# Variants of a minibinder against HypA

The target is the hydrogenase maturation factor HypA from Mobiluncus.

Target sequence: MHELALARSIFRIADRAAAGRAVSTIYLDVGVLRQVVPDALDFAWGCMSRQSENLARSKLRINLVSAVITCEECGADTPIDDNLIFACATCNSTRYHVKTGEEFILTEMDVS

Starting binder sequence: PPFSTVYYLDALPTKREQLADLRKIKRLAAKWGVSYRLFMREPADDEEKDSVVAVRVFFETEKDRDDFIREHAAQ

Folding the sequences together gives this model.
């Protein structure tokens, strides 16, 4: 289960960083191109976090990061919306790199 | 808590010094019974590294903040 594997990774990082203190909120940047369903990740977190006294009451705060590509032909940035067309809006090139939208980063953690 | 101070760990030149200061801040926060926020840049999808770059510590009063800062500097 994809979200359960991600929740396990968050758990390992958060449990080590808490160092025996209670955690209230874990902040994540998640790119939309990761195709993570926030409710599914929240559910997986609820299951995973109960295994630690320090994390059992914690919640995730997920910041979704929109997708942007940078054209390798002309340098223009193109936002990628729900239609998922990966081509430069300026020159129609399909030679690009992803500028944003692939993040899965733990950014902040509140410890009591 | 309306008062806080920030410790920028990545301003220290070595990872060993950064981790030592982080441990000191956590120990002092526990002694004082105060909460803190860790700031990190860790990919959450299977990379296991300690990458805390800053810690913000929260206080109920300006006096407690200033006293905490002095105690941290003294150790």
């Amino acid at each position: 289960m994809h979200e359960l594997a991600l929740a396990r990774s968050i758990f390992r990082i958060a449990d080590r960083a808490a160092a025996g203190r209670a955690v209230s909120t874990i902040y994540l940047d998640v790119g939309v191109l990761r195709q993570v369903v926030p409710d599914a990740l929240d559910f997986a977190w609820g299951c995973m976090s109960r295994q630690s006294e320090n994390l059992a009451r914690s919640k995730l705060r997920i910041n979704l990061v929109s997708a942007v590509i940078t054209c390798e032909e002309c340098g223009a940035d193109t936002p990628i919306d729900d239609n998922l067309i990966f081509a430069c809006a300026t020159c129609n090139s399909t030679r690009y790199h992803v500028k944003t939208g692939e993040e899965f980063i733990l950014t902040e953690m509140d410890v009591s | 808590p309306p008062f806080s101070t920030v410790y920028y760990l990545d301003a220290l030149p070595t990872k060993r010094e950064q981790l030592a200061d982080l441990r000191k801040i956590k120990r002092l926060a526990a002694k004082w019974g105060v909460s803190y926020r860790l700031f990190m840049r860790e990919p959450a999808d299977d990379e296991e590294k300690d990458s805390v770059v800053a810690v913000r510590v929260f206080f109920e009063t300006e006096k407690d903040r200033d006293d905490f800062i002095r105690e941290h500097a003294a150790q």

All structures and binding effects described here are computed predictions, and none has been measured.

1. The first mutant carries M40Q and A44T, and its predicted binding is far weaker than that of the starting design, our initial reference. In the reference, binder M40 lies against target L106 and binder A44 against target F104, both with backbone hydrogen bonds to the target's strand. Polar groups may suit these hydrophobic spots poorly, but the mutant cannot be placed reliably.

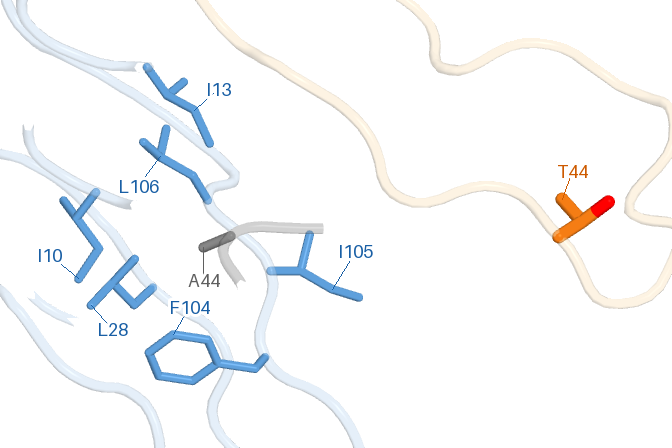
A44T overlaid on the reference pose near target I13, F104 and L106, with the old side chain gray, the new one orange and target residues blue. Only one of the repeated predictions is pictured each time, with dashes for its possible hydrogen bonds; the text follows the consensus of the predictions, so the two can differ.

2. With R37Y, M40N and D45M, predicted affinity falls steeply. The swaps remove the charges that link binder R37 to target E108 and D110, and binder D45 to target R34, while making position 40 polar again. Any of these could matter, and the new binding geometry is uncertain.

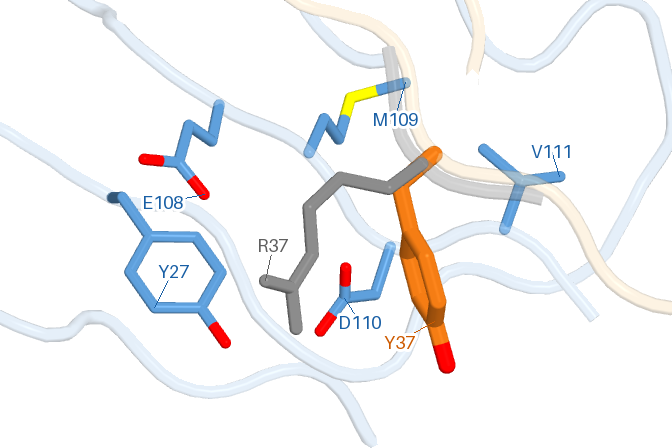
R37Y overlaid on the reference pose, beside target Y27, E108 and D110.

3. Combining A29S, Y36I and M40G is predicted to impair binding severely. No dependable complex emerges. In the reference, binder Y36 rests on target V111, and binder M40 covers target L106, which glycine has no side chain to do.

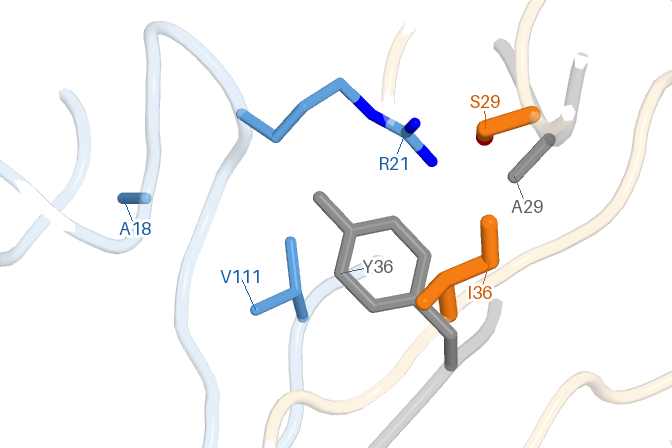
Y36I and A29S on the reference pose, with target A18, R21 and V111.

4. A29S with Y36L leaves predicted binding about the same. Binder S29 gains a hydrogen bond to target R21, and the leucine leans on that arginine instead of target V111, keeping the backbone bond to V111. The reference stays. Tolerance at these positions makes M40G the likeliest culprit in the previous mutant.

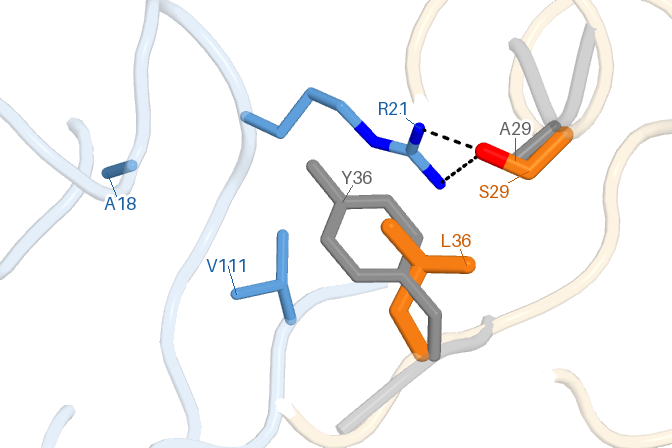
Y36L and A29S beside target A18, R21 and V111.

5. The S35M, L38M and K49D mutant is expected to be a weaker binder. Binder M35 reaches target D110, but position 38 loses its packing against target V111, and position 49 its backbone hydrogen bond to target R16. Binder R37 also packs less against target Y27, so the cost may be spread over several sites.

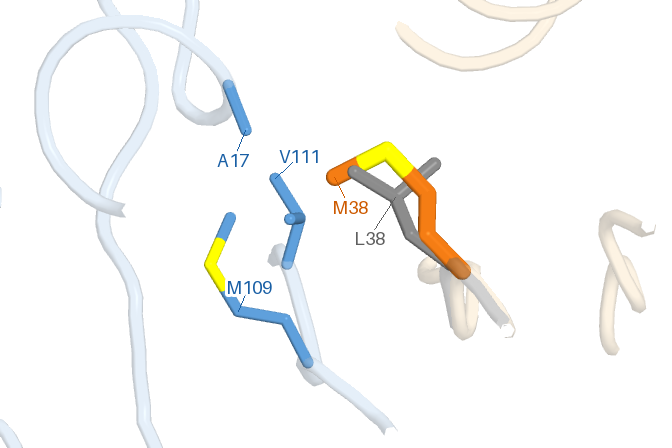
L38M among target A17, M109 and V111.

6. Swapping in E42G and A44I makes little difference to predicted affinity. Binder I44 nestles among target I10, I13, F104 and L106. However, position 42 gives up its backbone bond to target L106, and binder E48 loses its salt bridges to target R12 and R16. Gains and losses plausibly cancel, and neither swap is kept.

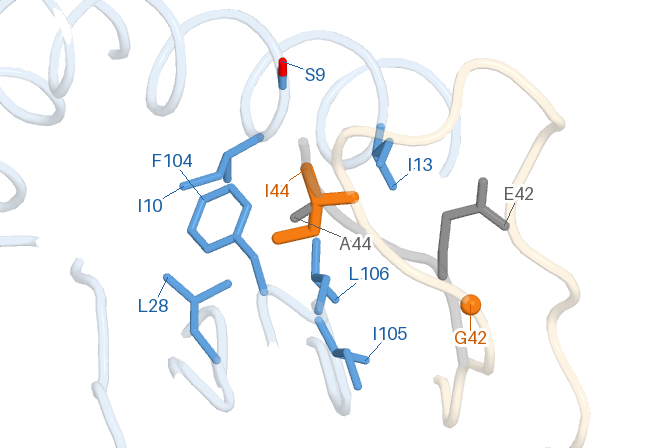
A44I and E42G with target S9, I10, I13, F104, I105 and L106.

7. A29E, R37Y and L38Y give a mutant far less likely to bind, by the model. Tyrosine cannot replace the salt bridges of binder R37, and it may be too bulky where binder L38 fits against target A17 and V111. Without a trustworthy complex, both explanations remain inferences.

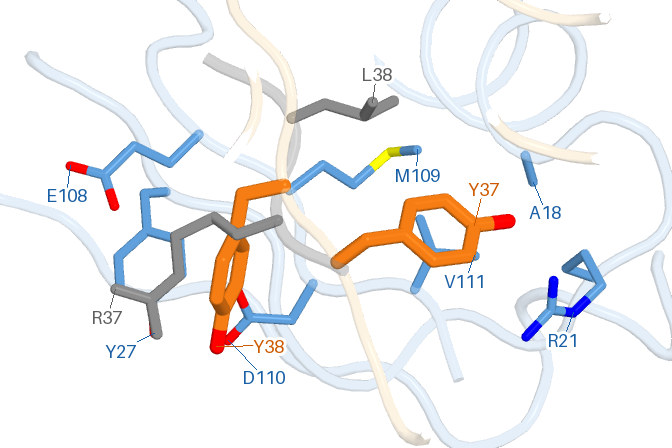
L38Y and R37Y on the reference pose, near target Y27, E108, D110 and V111.

8. The pair E42G and P43F is predicted to improve binding. Binder F43 lies against target I105, which the proline only grazed, and this time binder G42 keeps the backbone bond to target L106. Binder M40 reaches target A17, and binder E47 replaces E48 as the partner of target R12. Added hydrophobic contact may help, though neither swap is tested alone. Both carry forward in the new reference.

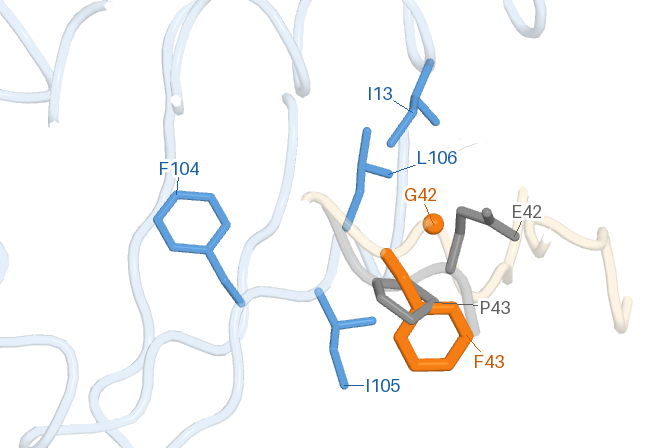
E42G and P43F beside target I13, F104, I105 and L106.

9. Predicted binding is much weaker with R37N, L38F and G42Y. Asparagine lacks the charge that pairs with target E108 and D110, and phenylalanine may crowd the leucine's site among target A17, M109 and V111. The modelled placement is too uncertain to show what the new side chains touch.

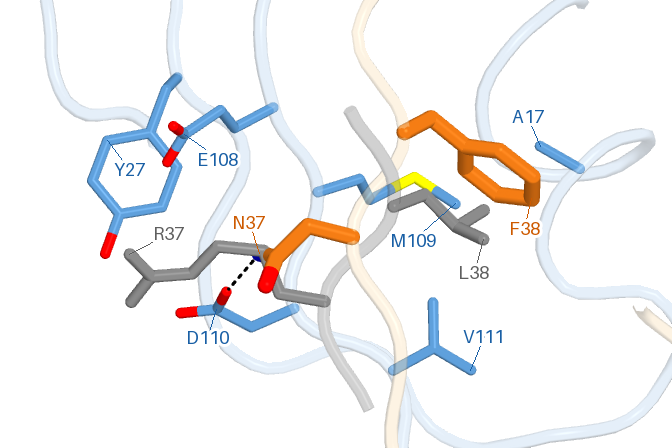
L38F and R37N with target A17, Y27 and E108 through V111.

10. A29D, R37K and L38R make predicted affinity fall sharply, and the binder finds no convincing position. Lysine keeps the charge at 37, though not arginine's broad hydrogen-bonding group. The new arginine at 38 would bring a charge into a hydrophobic patch of the target, which is probably costly.

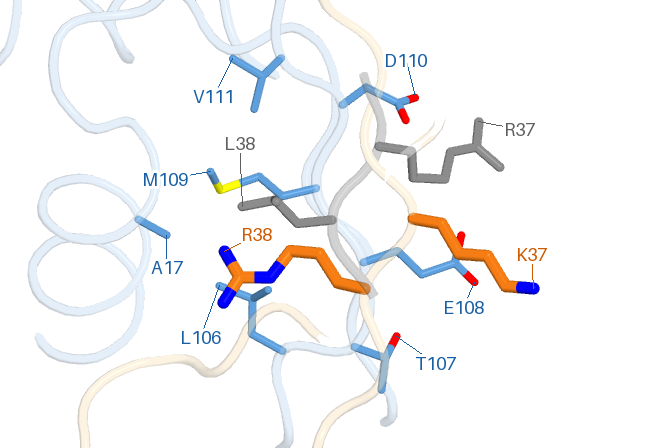
L38R and R37K on the reference pose, near target A17 and E108 through V111.

11. With V34E and G42V, the design is expected to be a far weaker binder. Yet binder E34 retains the backbone bond to target R21, and binder V42 retains the one to target L106 while touching target I13. Binder E47 loses contact with that isoleucine, but the contacts do not explain so large a drop.

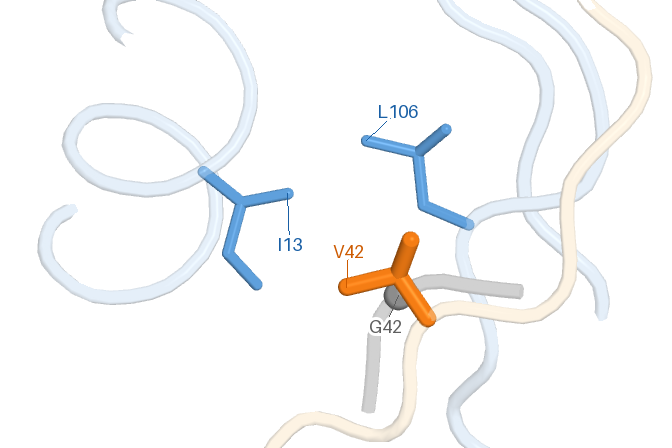
G42V beside target I13 and L106.

12. A30Y and S35Q together are predicted to impair binding. Binder Y30 meets target R21 as alanine did, and binder Q35 reaches target S112. The losses lie farther away and may account for the decline: binder E47 packs less against target R12 and I13, and binder D50 loses its salt bridge to target R16.

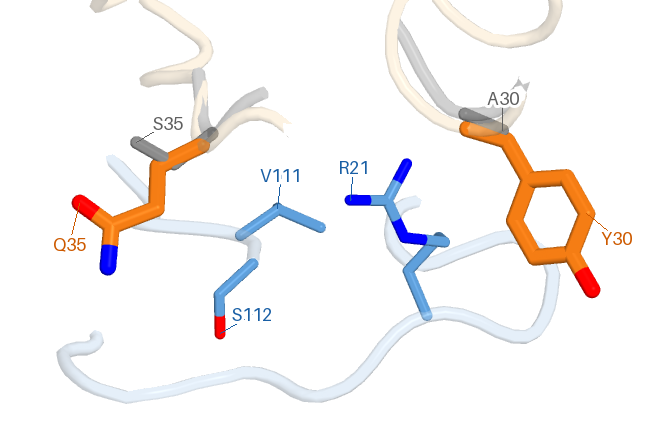
S35Q and A30Y near target R21, V111 and S112.

13. By the model, the V34A, R37L and F43L mutant is much less likely to bind. Its arrangement on the target is unresolved. Leucine at 37 can supply neither the salt bridges nor the hydrogen bond to target Y27, and at 43 it offers target I105 less surface than phenylalanine.

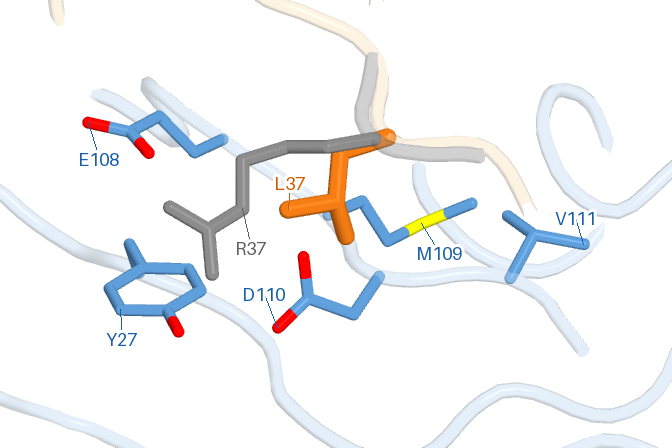
R37L on the reference pose, beside target Y27, E108 and D110.

14. Predicted affinity falls with F39W, D45E and E47D. Binder W39 adds a hydrogen bond to target E108, and binder E45 keeps the salt bridge to target R34. The shorter side chain at 47, however, comes with lost contacts to target S9, R12 and R16, while binder L38 and M40 slip off target A17. Reach may matter here as well as charge.

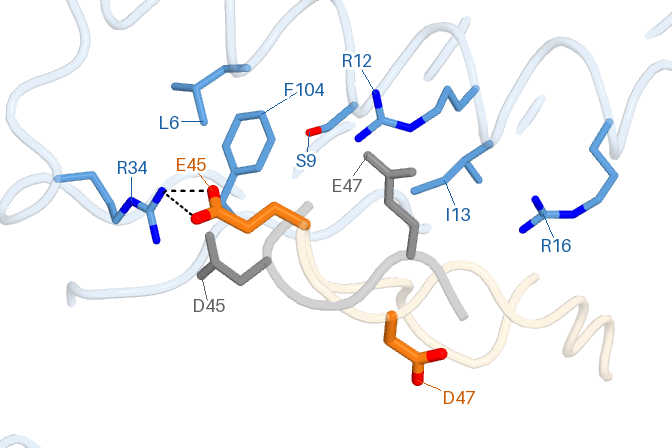
E47D and D45E with target S9, R12, I13, R16, R34 and F104.

15. For Y36F with R37D, predicted binding is far weaker, and no reliable complex forms in the model. The first swap only removes a hydroxyl, whereas the second would put a negative charge beside target E108 and D110. Repulsion there is the more plausible cause.

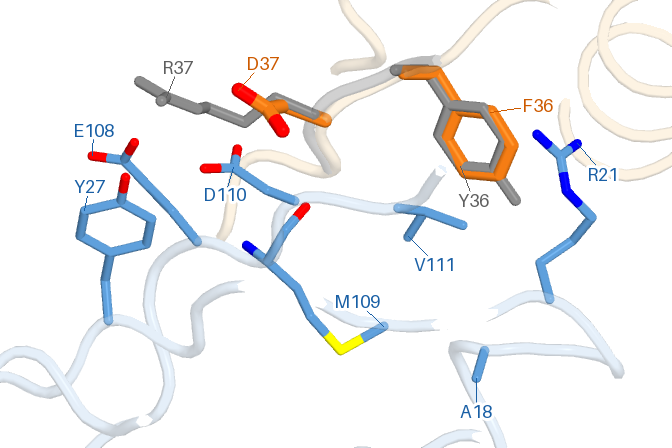
R37D and Y36F on the reference pose, near target R21, Y27, E108, D110 and V111.

16. S35N and R37S are predicted to impair binding greatly. Binder N35 touches target S112. Binder S37 still hydrogen-bonds to target D110, but the salt bridges and the contact with target Y27 are gone. This suggests that a small polar residue cannot stand in for the arginine.

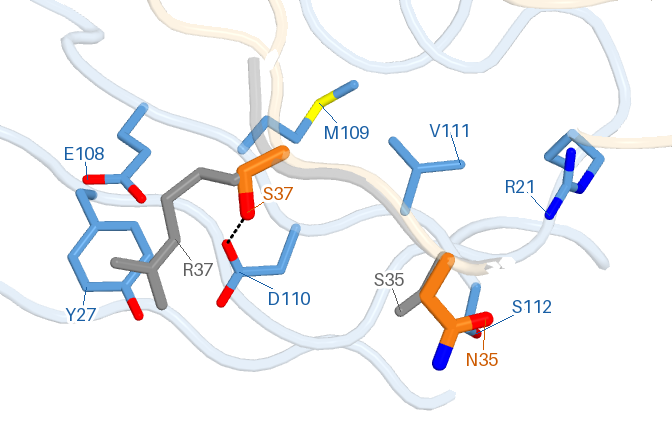
R37S and S35N with target Y27, E108, D110 and S112.

17. The mutant with L38Q, F39L and R41K is expected to be a much weaker binder. In the reference, binder L38 occupies a hydrophobic site, binder F39 lies over target E108, and binder R41 leans on target I105. A polar amide at 38 is a reasonable suspect, although the new contacts cannot be assigned.

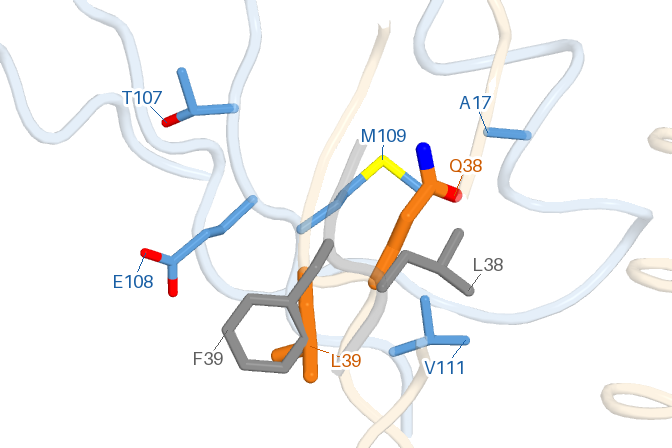
L38Q and F39L on the reference pose, near target A17, E108, M109 and V111.

18. R37V, L38D and R41K bring another steep fall in predicted affinity, with no well-defined placement. Valine removes the positive charge facing target E108 and D110, and aspartate would bury a negative one near target A17, M109 and V111. Either change could be damaging.

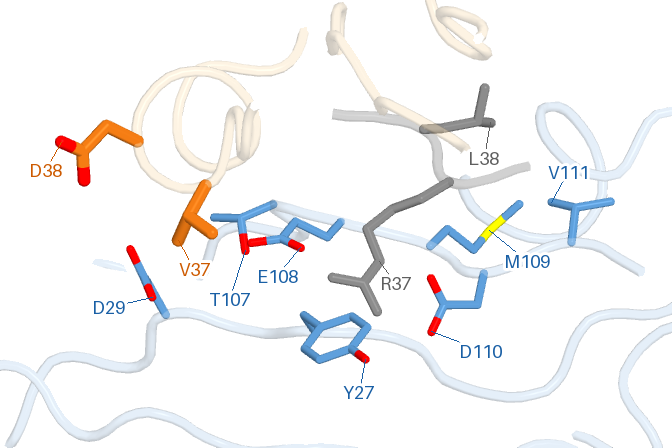
R37V and L38D on the reference pose, with target Y27 and E108 through V111.

19. With K26Q, M40F and D50S, predicted affinity rises. Binder F40 keeps the backbone bond to target T107 and extends methionine's contacts with target A17 and L106 to include I13 and M109. Binder Q26 preserves the hydrogen bond to the backbone of target A17, while binder S50 trades the salt bridge to target R16 for contact with target I13. Fuller packing between the target's helix and strand is a likely reason, though no swap is isolated. This mutant becomes the reference.

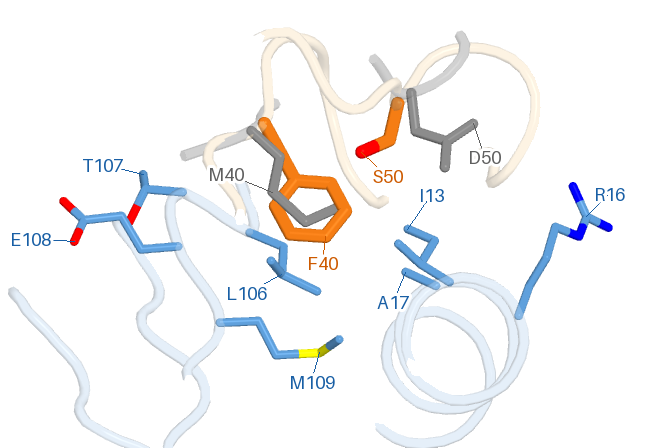
M40F and D50S among target I13, R16, A17, L106 and M109.

The best design carries K26Q, M40F, E42G, P43F and D50S. Its predicted binding is far stronger than the starting design's, and its interface is modelled with confidence.

Final binder sequence: PPFSTVYYLDALPTKREQLADLRKIQRLAAKWGVSYRLFFRGFADDEEKSSVVAVRVFFETEKDRDDFIREHAAQ

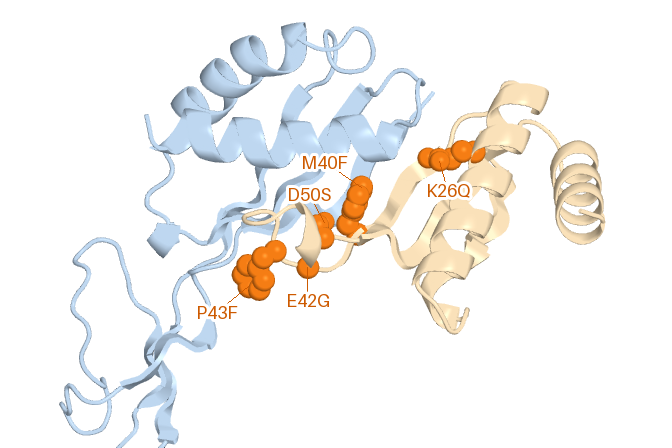
The whole final complex, with the target pale blue, the binder pale orange and side chains that differ from the start as orange spheres.

Against HypA, the predictions favor a binder that pairs with the edge of the target's strand, through backbone bonds from binder positions 36, 38, 40 and 44 to target V111, M109, T107 and F104. They favor arginine at 37 facing target Y27, E108 and D110, leucine at 38 against target A17 and V111, and a large hydrophobic residue such as phenylalanine at 40. In the following loop, the preferred combination is glycine at 42, phenylalanine at 43 over target I105, an acid at 45 for target R34, and glutamate at 47 to reach target R12 and R16. Binder positions 29 and 36 appear more forgiving.

The predictions argue against replacing binder R37 or L38, and against glycine or a polar amide at 40. Every mutant with such a swap has weaker predicted binding, although each also carries other changes.